# Reshaping a nanobody against a KTSC domain-containing protein

The starting design is a nanobody that lays its three binding loops, the CDRs, and part of its framework against the helices and strands of a KTSC domain-containing protein from Actinomycetes.

Target: MIERTFWRVMVIRDNVIIDWRVAPTSLAEAYANVLRLRYPNDQIRAKQVSDYEAAYPPDQPYDPRD

Starting nanobody: QVQLVESGGGLVQAGGSLRLSCTASGRTFGLYSMAWFRQAPGKEREFLATVDWSGGDTYYMDSVKGRFTISRDKGKNTVYLQMDSLKPEDTAVYYCTAIVIDGRVRLYWGQGTQVTVSS

This is the structural model for those sequences.
Amino acid sequence: MIERTFWRVMVIRDNVIIDWRVAPTSLAEAYANVLRLRYPNDQIRAKQVSDYEAAYPPDQPYDPRD
Amino acid sequence: QVQLVESGGGLVQAGGSLRLSCTASGRTFGLYSMAWFRQAPGKEREFLATVDWSGGDTYYMDSVKGRFTISRDKGKNTVYLQMDSLKPEDTAVYYCTAIVIDGRVRLYWGQGTQVTVSS
């Protein structure tokens, strides 16, 4: 297992994370594109997370410094 | 702790079709998604397609969109890649990946299956 960097790709509406996906770096853009298609009017952001953090829902509200 | 075994590779003439399979076994509770990559000689590994395990949403890279179809059988923990209209530039080792979430996110890779497309 050589990939230890994970991302949470989040859909943001009015500073609320309304959906998200977890991906390694190699898949993060693909998941961002899936979420852009599903949520064409919402902001998509990706945050690097640990493998432990990625297993849990994101904290609310969204902090853009994340 | 999770093993991924790809199958279905081989030699095919240009314009032909192949169907790849990848079965996840072991501690597969929490299977989150599966994906296909490929690596041609002298090139970097390339993402091709992914499927969410629960909801079944799919995404394809432009290079294969319309020619390749990813699908899954949840009961068999198996993902498929149907490859149609194959070209010599599709020649590569094809790899299956899986993301499993069970208290921690884990990424697994298969050993790969060779696909060779001749003119």

Numbering is sequential along each chain, with no antibody scheme. The nanobody's framework residues Phe37 and Phe47 cover the target's Leu27, while CDR1 meets its Val22 and Tyr31. CDR2 pairs aspartates with the target's Arg21 and Arg38, and CDR3 stretches from its Pro24 to the helix around Asp51.

Every structure and binding effect here is computed, not measured. Each round makes substitutions in the template, the best nanobody so far, and is compared with it.

## Round 1

Q: The nanobody's Tyr59, in CDR2, lies against the target's Ala30, Asn33 and Val34 and hydrogen-bonds to Asn33. What does Y59H do?

A: It is predicted to be harmful, so the template stays. Histidine keeps only the Val34 contact, probably because its smaller, more polar ring covers less of the helix.

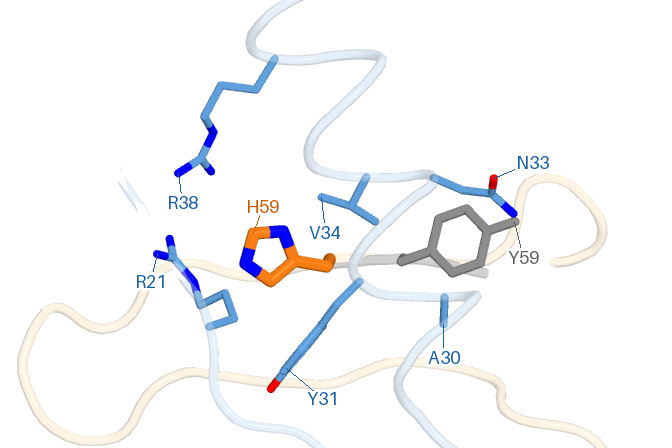
Y59H near the target's Ala30, Asn33 and Val34, with the old side chain gray, the new one orange and target residues blue. The close-ups each come from a single predicted structure, whose polar contacts are dashed; a bond that most other predictions lack is treated as absent in the text.

## Round 2

Q: What about Y32L, A35W, R104F and V105R together? Tyr32 contacts the target's Val22, Ala35 its Leu27, and Arg104 its Asp51 and Tyr52. Val105 nestles among the target's Phe6, Val22, Asp51 and Ala54.

A: The variant is predicted to bind far more weakly and is dropped. No reliable pose emerges. Arginine in Val105's largely nonpolar site could be costly, as could tryptophan in an alanine's space, but neither is tested alone.

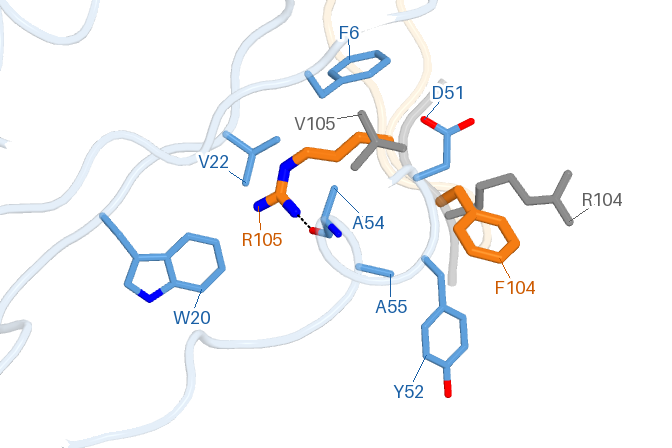
V105R and R104F beside the target's Phe6, Val22, Asp51 and Tyr52.

## Round 3

Q: The nanobody's Ser33 hydrogen-bonds to the target's Tyr31, while Arg106 has no lasting partner. How do S33D and R106A fare?

A: The pair is predicted to be harmless, with no gain to carry forward. Asp33 keeps the Tyr31 bond and forms a salt bridge with the target's Arg21, and Ala106 grazes its Phe6. However, the nanobody's Asp52 loses its own Arg21 bridge and Tyr32 a hydrogen bond, so gains and losses may cancel.

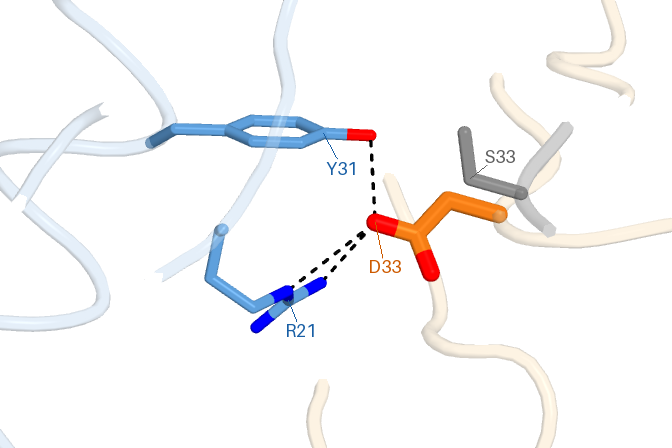
S33D with the target's Arg21 and Tyr31.

## Round 4

Q: Tyr32 and Val105 both touch the target's Val22, Thr50 meets its Tyr31, and Tyr59 its Asn33 and Val34. What happens with Y32F, T50I, Y59M and V105M?

A: Predicted binding is much weaker, and the template stands. The model cannot place this variant with confidence. Three hydroxyls disappear and a compact valine becomes a long methionine, but there are no contacts to show which matters.

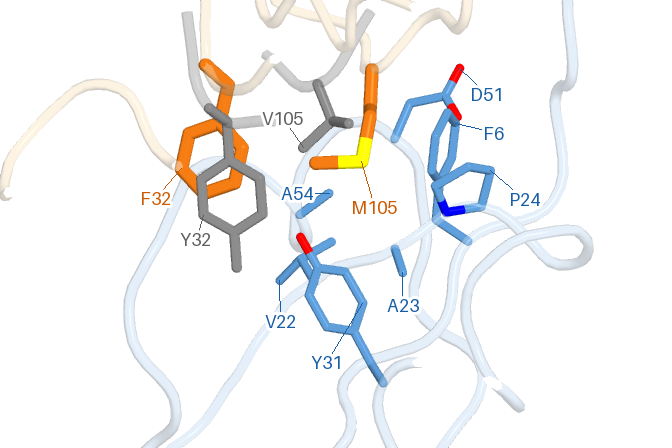
V105M and Y32F near the target's Phe6, Val22 and Pro24.

## Round 5

Q: In CDR3, Ile99 touches the target's Pro24, Ile101 its Ala55, and Val105 its Phe6. With CDR2's Tyr59 still against the target's Val34, what comes of Y59V, I99M, I101Y and V105A?

A: The set is predicted to be harmful and is discarded. Its pose is uncertain. Shrinking positions 59 and 105 may leave gaps, though the other two substitutions could also be responsible.

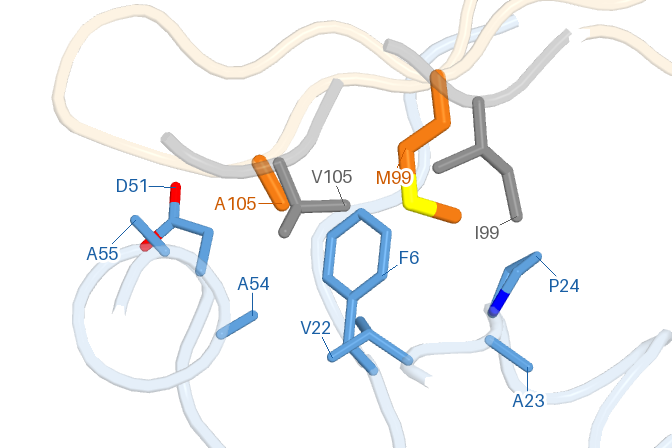
V105A and I99M near the target's Phe6, Val22, Pro24 and Ala54.

## Round 6

Q: Leu107, in CDR3, rests against the target's loop residues Glu3 and Pro24. What is the effect of L107Q?

A: The nanobody is predicted to bind more tightly and becomes the template. Gln107 keeps both contacts, while Ile99 gains the target's Leu27 and Val105 loses some packing against its Asp51. A polar amide may suit the neighboring glutamate better than leucine does, though the contacts offer no clear explanation.

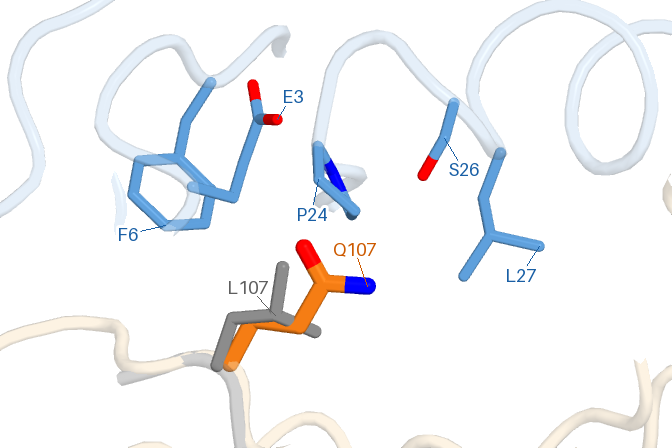
L107Q beside the target's Glu3 and Pro24.

## Round 7

Q: Ser33 bonds to the target's Tyr31, Ala35 touches its Leu27, Arg104 pairs with its Asp51, and Val105 sits by its Phe6 and Val22. What do S33Y, A35I, R104Y and V105N bring?

A: They are predicted to be very harmful and are left behind, with no dependable pose. Crowding in CDR1 and a polar asparagine among nonpolar neighbors are both plausible causes.

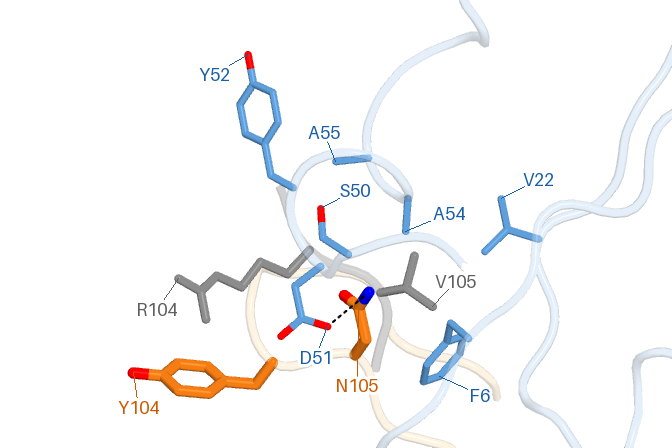
V105N and R104Y near the target's Phe6, Val22, Asp51 and Tyr52.

## Round 8

Q: In the template, Asp52 only brushes the target's Arg21, and Gly55 has no regular partner. Tyr59 lies along the target's helix from Ala30 to Leu37, and Ile99 touches its Pro24 and Leu27. What follows from D52Y, G55D, Y59F and I99L?

A: The combination is predicted to be helpful, and all four enter the template. The nanobody's Tyr52 leans on Arg21, Phe59 shifts to the target's Arg21, Tyr31, Val34, Leu35 and Arg38, and Leu99 meets its Val22 and Pro24. Asp55 has no stable contact here.

The nanobody's Thr50 and Thr58 gain hydrogen bonds to the target's Tyr31 and Arg38, respectively, while Ser33 loses its bond. A better-seated CDR2 may explain the gain, but no single substitution can claim it.

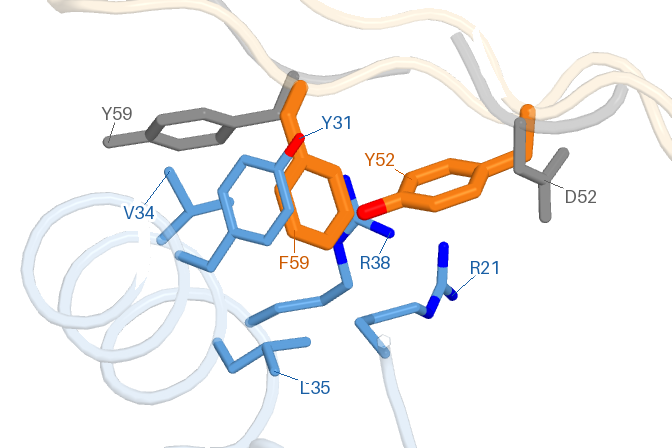
Y59F and D52Y near the target's Arg21, Tyr31 and Val34, with the old binder laid onto the new pose.

## Round 9

Q: Tyr32, in CDR1, touches the target's Val22 and hydrogen-bonds to its backbone. How does Y32L do alone?

A: This nanobody is predicted to bind more weakly, so tyrosine stays. Leu32 still touches Val22, but its side chain cannot hydrogen-bond, and the nanobody's Phe47 loses the target's Tyr31. With nothing gained in return, those losses probably account for the decline.

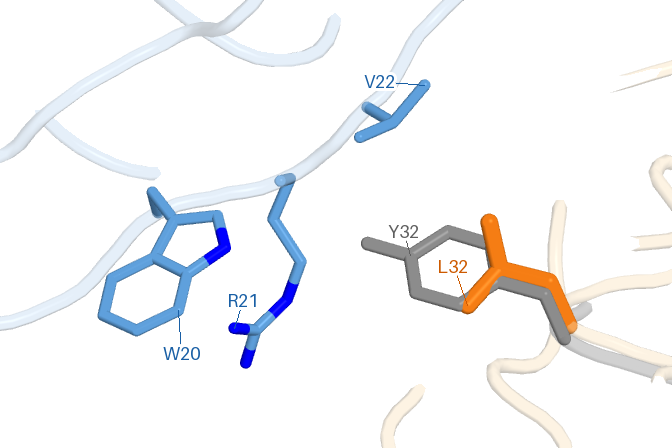
Y32L beside the target's Trp20, Arg21 and Val22.

## Round 10

Q: The nanobody's Tyr52 lies against the target's Arg21, and Phe59 reaches Arg21, Tyr31 and Val34, among others. What if Y52D and F59Y restore the starting residues?

A: The reversal is predicted to be harmful and is not kept. Asp52 forms a salt bridge with Arg21, and Tyr59 returns to the target's Ala30, Asn33 and Val34. At least one of the two replaced residues evidently matters, perhaps because broad ring contact is worth more here than a charge pair.

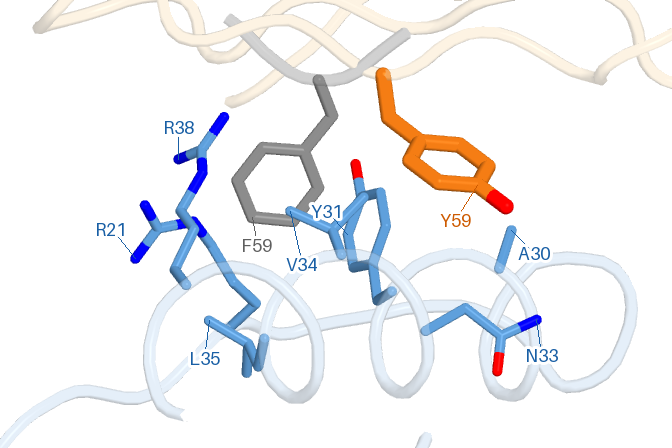
F59Y with the target's Arg21, Ala30, Tyr31, Asn33 and Val34.

## Round 11

Q: Val105 fits among the target's Phe6, Val22, Ala54 and Ala55, sharing a backbone hydrogen bond with its Asp51. Gln107 touches the target's Pro24. How do V105I and Q107I fare?

A: Much weaker binding is predicted, with no trustworthy pose, and the template holds. Isoleucine's extra carbon may overfill the site at 105. It also makes 107 nonpolar again, opposite to round 6, so either could contribute.

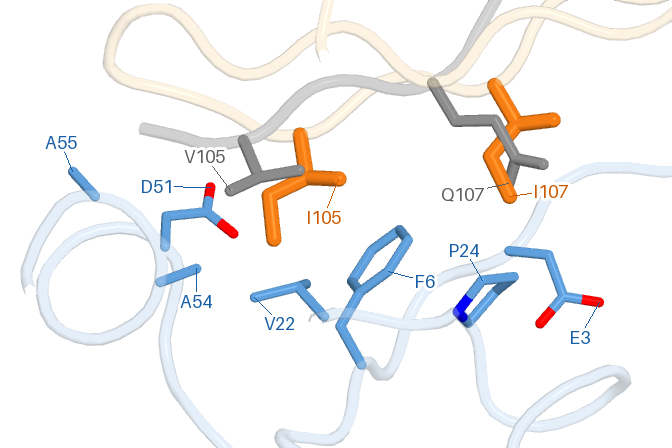
V105I and Q107I near the target's Phe6, Val22, Pro24 and Ala54.

## Round 12

Q: Thr50 touches and hydrogen-bonds to the target's Tyr31, while Ile101 meets its Ala55. What do T50L and I101Y do?

A: The pair is predicted to be strongly harmful and is rejected. Both new side chains keep their neighbors, but Leu50 cannot make threonine's bond. Despite a new salt bridge from the nanobody's Asp55 to the target's Arg21, Thr58 loses its bond to the target's Arg38. Added bulk at either site may shift the fit.

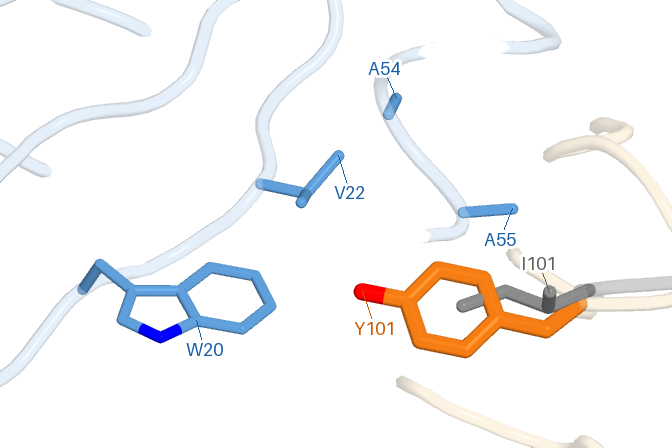
I101Y near the target's Trp20, Val22, Ala54 and Ala55.

## Round 13

Q: Arg106, in CDR3, has no persistent contact with the target. What is the result of R106F?

A: Predicted binding is about the same, and arginine stays. Phe106 finds no partner either, which suggests this side chain lies largely outside the interface.

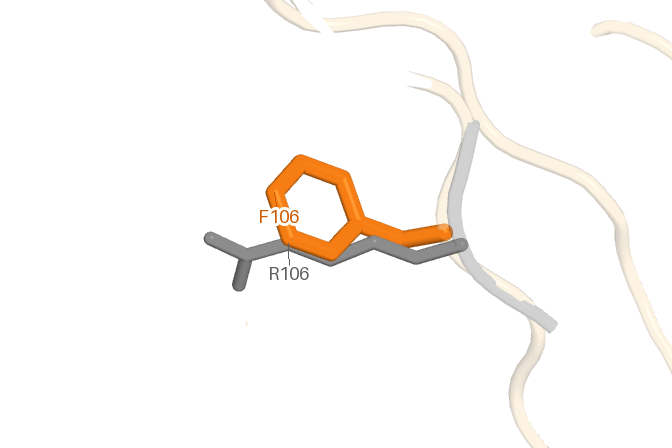
R106F, with no target residue close enough to be drawn.

## Round 14

Q: Tyr32 still bonds to the backbone of the target's Val22, while Ser33 now lacks a regular contact. What happens when Y32L is joined by S33P?

A: The variant is predicted to bind more tightly and becomes the template. Leu32 touches Val22, and Pro33 nestles among the target's Val22, Leu27 and Tyr31. The nanobody's Val51 gains a backbone hydrogen bond to Tyr31, though Thr58 and Phe59 each lose a contact.

Y32L alone is unfavorable on the same template in round 9, so proline makes the difference. Its ring likely fills a nonpolar hollow and may stiffen CDR1. Proline alongside Tyr32 remains untested.

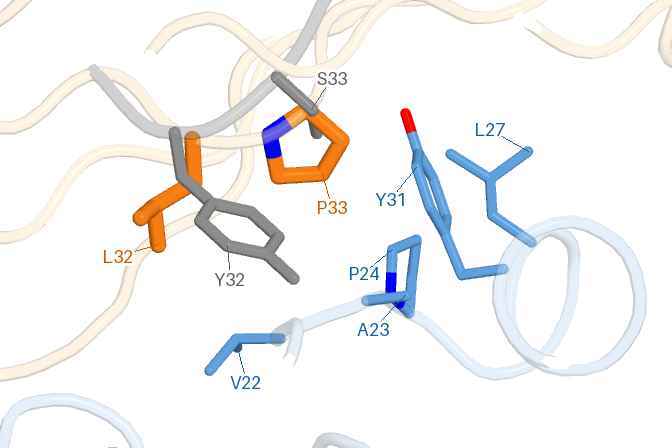
S33P and Y32L near the target's Val22, Leu27 and Tyr31, with the old binder laid onto the new pose.

## Round 15

Q: The nanobody's Tyr52 now touches the target's Arg21 and Tyr31 and hydrogen-bonds to Val22 and Tyr31. Leu99 spans the target's Phe6 and Val22 through Pro24, Arg106 skims its Phe6, and Gln107 meets its Pro24. What about Y52D, L99I, R106A and Q107E?

A: The set is predicted to be very harmful, leaving the template unchanged. Asp52 has no lasting partner, Ile99 keeps only Pro24, and Ala106 and Glu107 retain their predecessors' contacts. The nanobody's Leu32 and Pro33 both lose Val22. Thinner packing around that strand is a likely cause, although the blame cannot be divided.

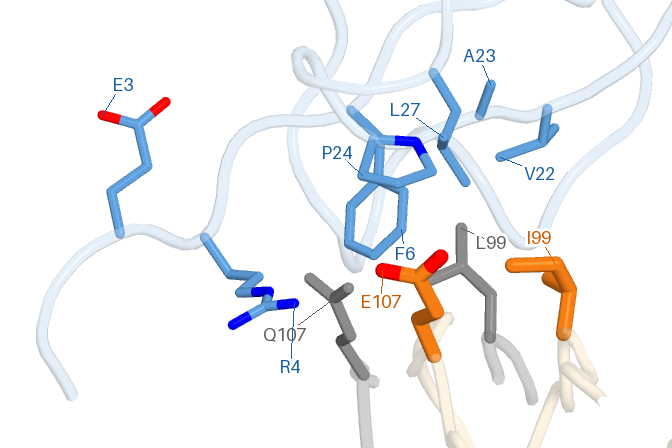
Q107E and L99I near the target's Glu3, Phe6, Val22 and Pro24.

## Round 16

Q: Arg104 lies against the target's Asp51 and Tyr52 and forms a salt bridge with Asp51, close to the target's likewise positive Arg4. What does R104I do?

A: It is predicted to be harmless but no better, so arginine remains. Ile104 still touches both Asp51 and Tyr52. Relief from the repulsion may offset the lost salt bridge.

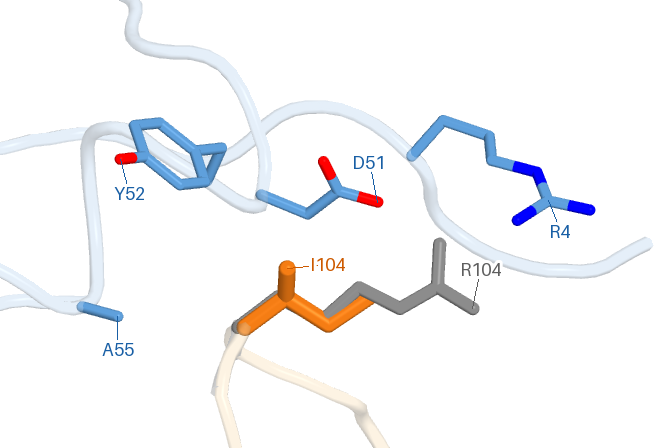
R104I with the target's Arg4, Asp51 and Tyr52.

## Round 17

Q: In CDR2, Val51 and Tyr52 bond through backbone to the target's Tyr31, Asp57 bridges its Arg21 and Arg38, and Phe59 covers its Ala30, Asn33 and Val34. How do V51Y, Y52I, D57Y and F59M fare?

A: The variant is predicted to bind far more weakly and is set aside. Tyr51 makes no stable contact, while Ile52, Tyr57 and Met59 all touch Val34. These positions lose their hydrogen bonds and salt bridges, which nonpolar contact apparently cannot replace.

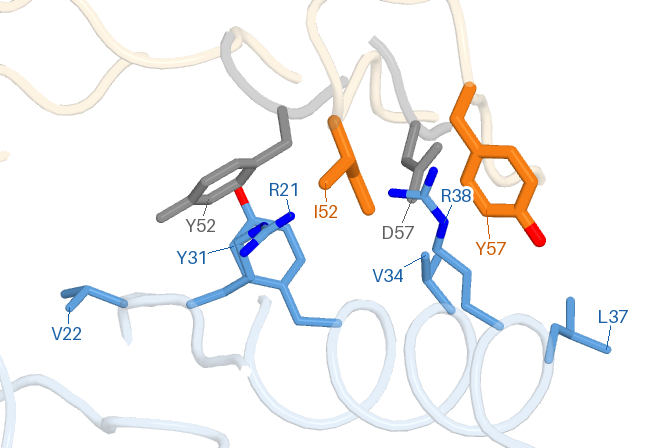
D57Y and Y52I near the target's Arg21, Tyr31, Val34 and Arg38.

## What this target wants

The best design comes from round 14 and carries Y32L, S33P, D52Y, G55D, Y59F, I99L and L107Q. Its modelled interface is confident, and it is predicted to bind far more tightly than the start.

Final nanobody: QVQLVESGGGLVQAGGSLRLSCTASGRTFGLLPMAWFRQAPGKEREFLATVYWSDGDTFYMDSVKGRFTISRDKGKNTVYLQMDSLKPEDTAVYYCTALVIDGRVRQYWGQGTQVTVSS

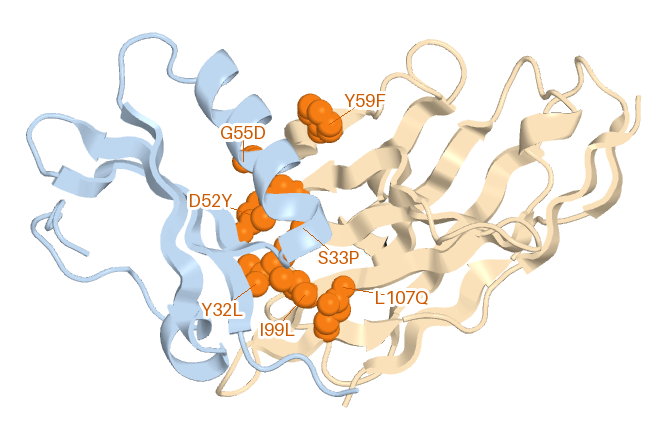
The final complex, with the target pale blue, the binder pale orange and side chains that differ from the start as orange spheres.

The predictions favor close nonpolar packing around the target's Val22, Pro24, Leu27 and Tyr31. The nanobody supplies it with Pro33, its neighbor Leu32, and Leu99, backed by Ala35, Phe37 and Phe47.

In CDR2, they favor aromatic rings at 52 and 59, with Thr50 hydrogen-bonding to the target's Tyr31. The nanobody's Asp55 and Asp57 both end up paired with the target's Arg21 and Arg38, though neither is tested alone.

In CDR3, they favor polar, uncharged glutamine at 107 and compact valine at 105. Every variant replacing Val105 loses a reliable pose, although each carries other substitutions too. Position 104 tolerates isoleucine, and 106 appears permissive.

The predictions argue against histidine at 59, leucine at 32 without Pro33, and stripping CDR2 of its polar bonds. Bulkier residues at 35, 50 and 101 also merit caution, since they appear only in combinations predicted to bind more weakly.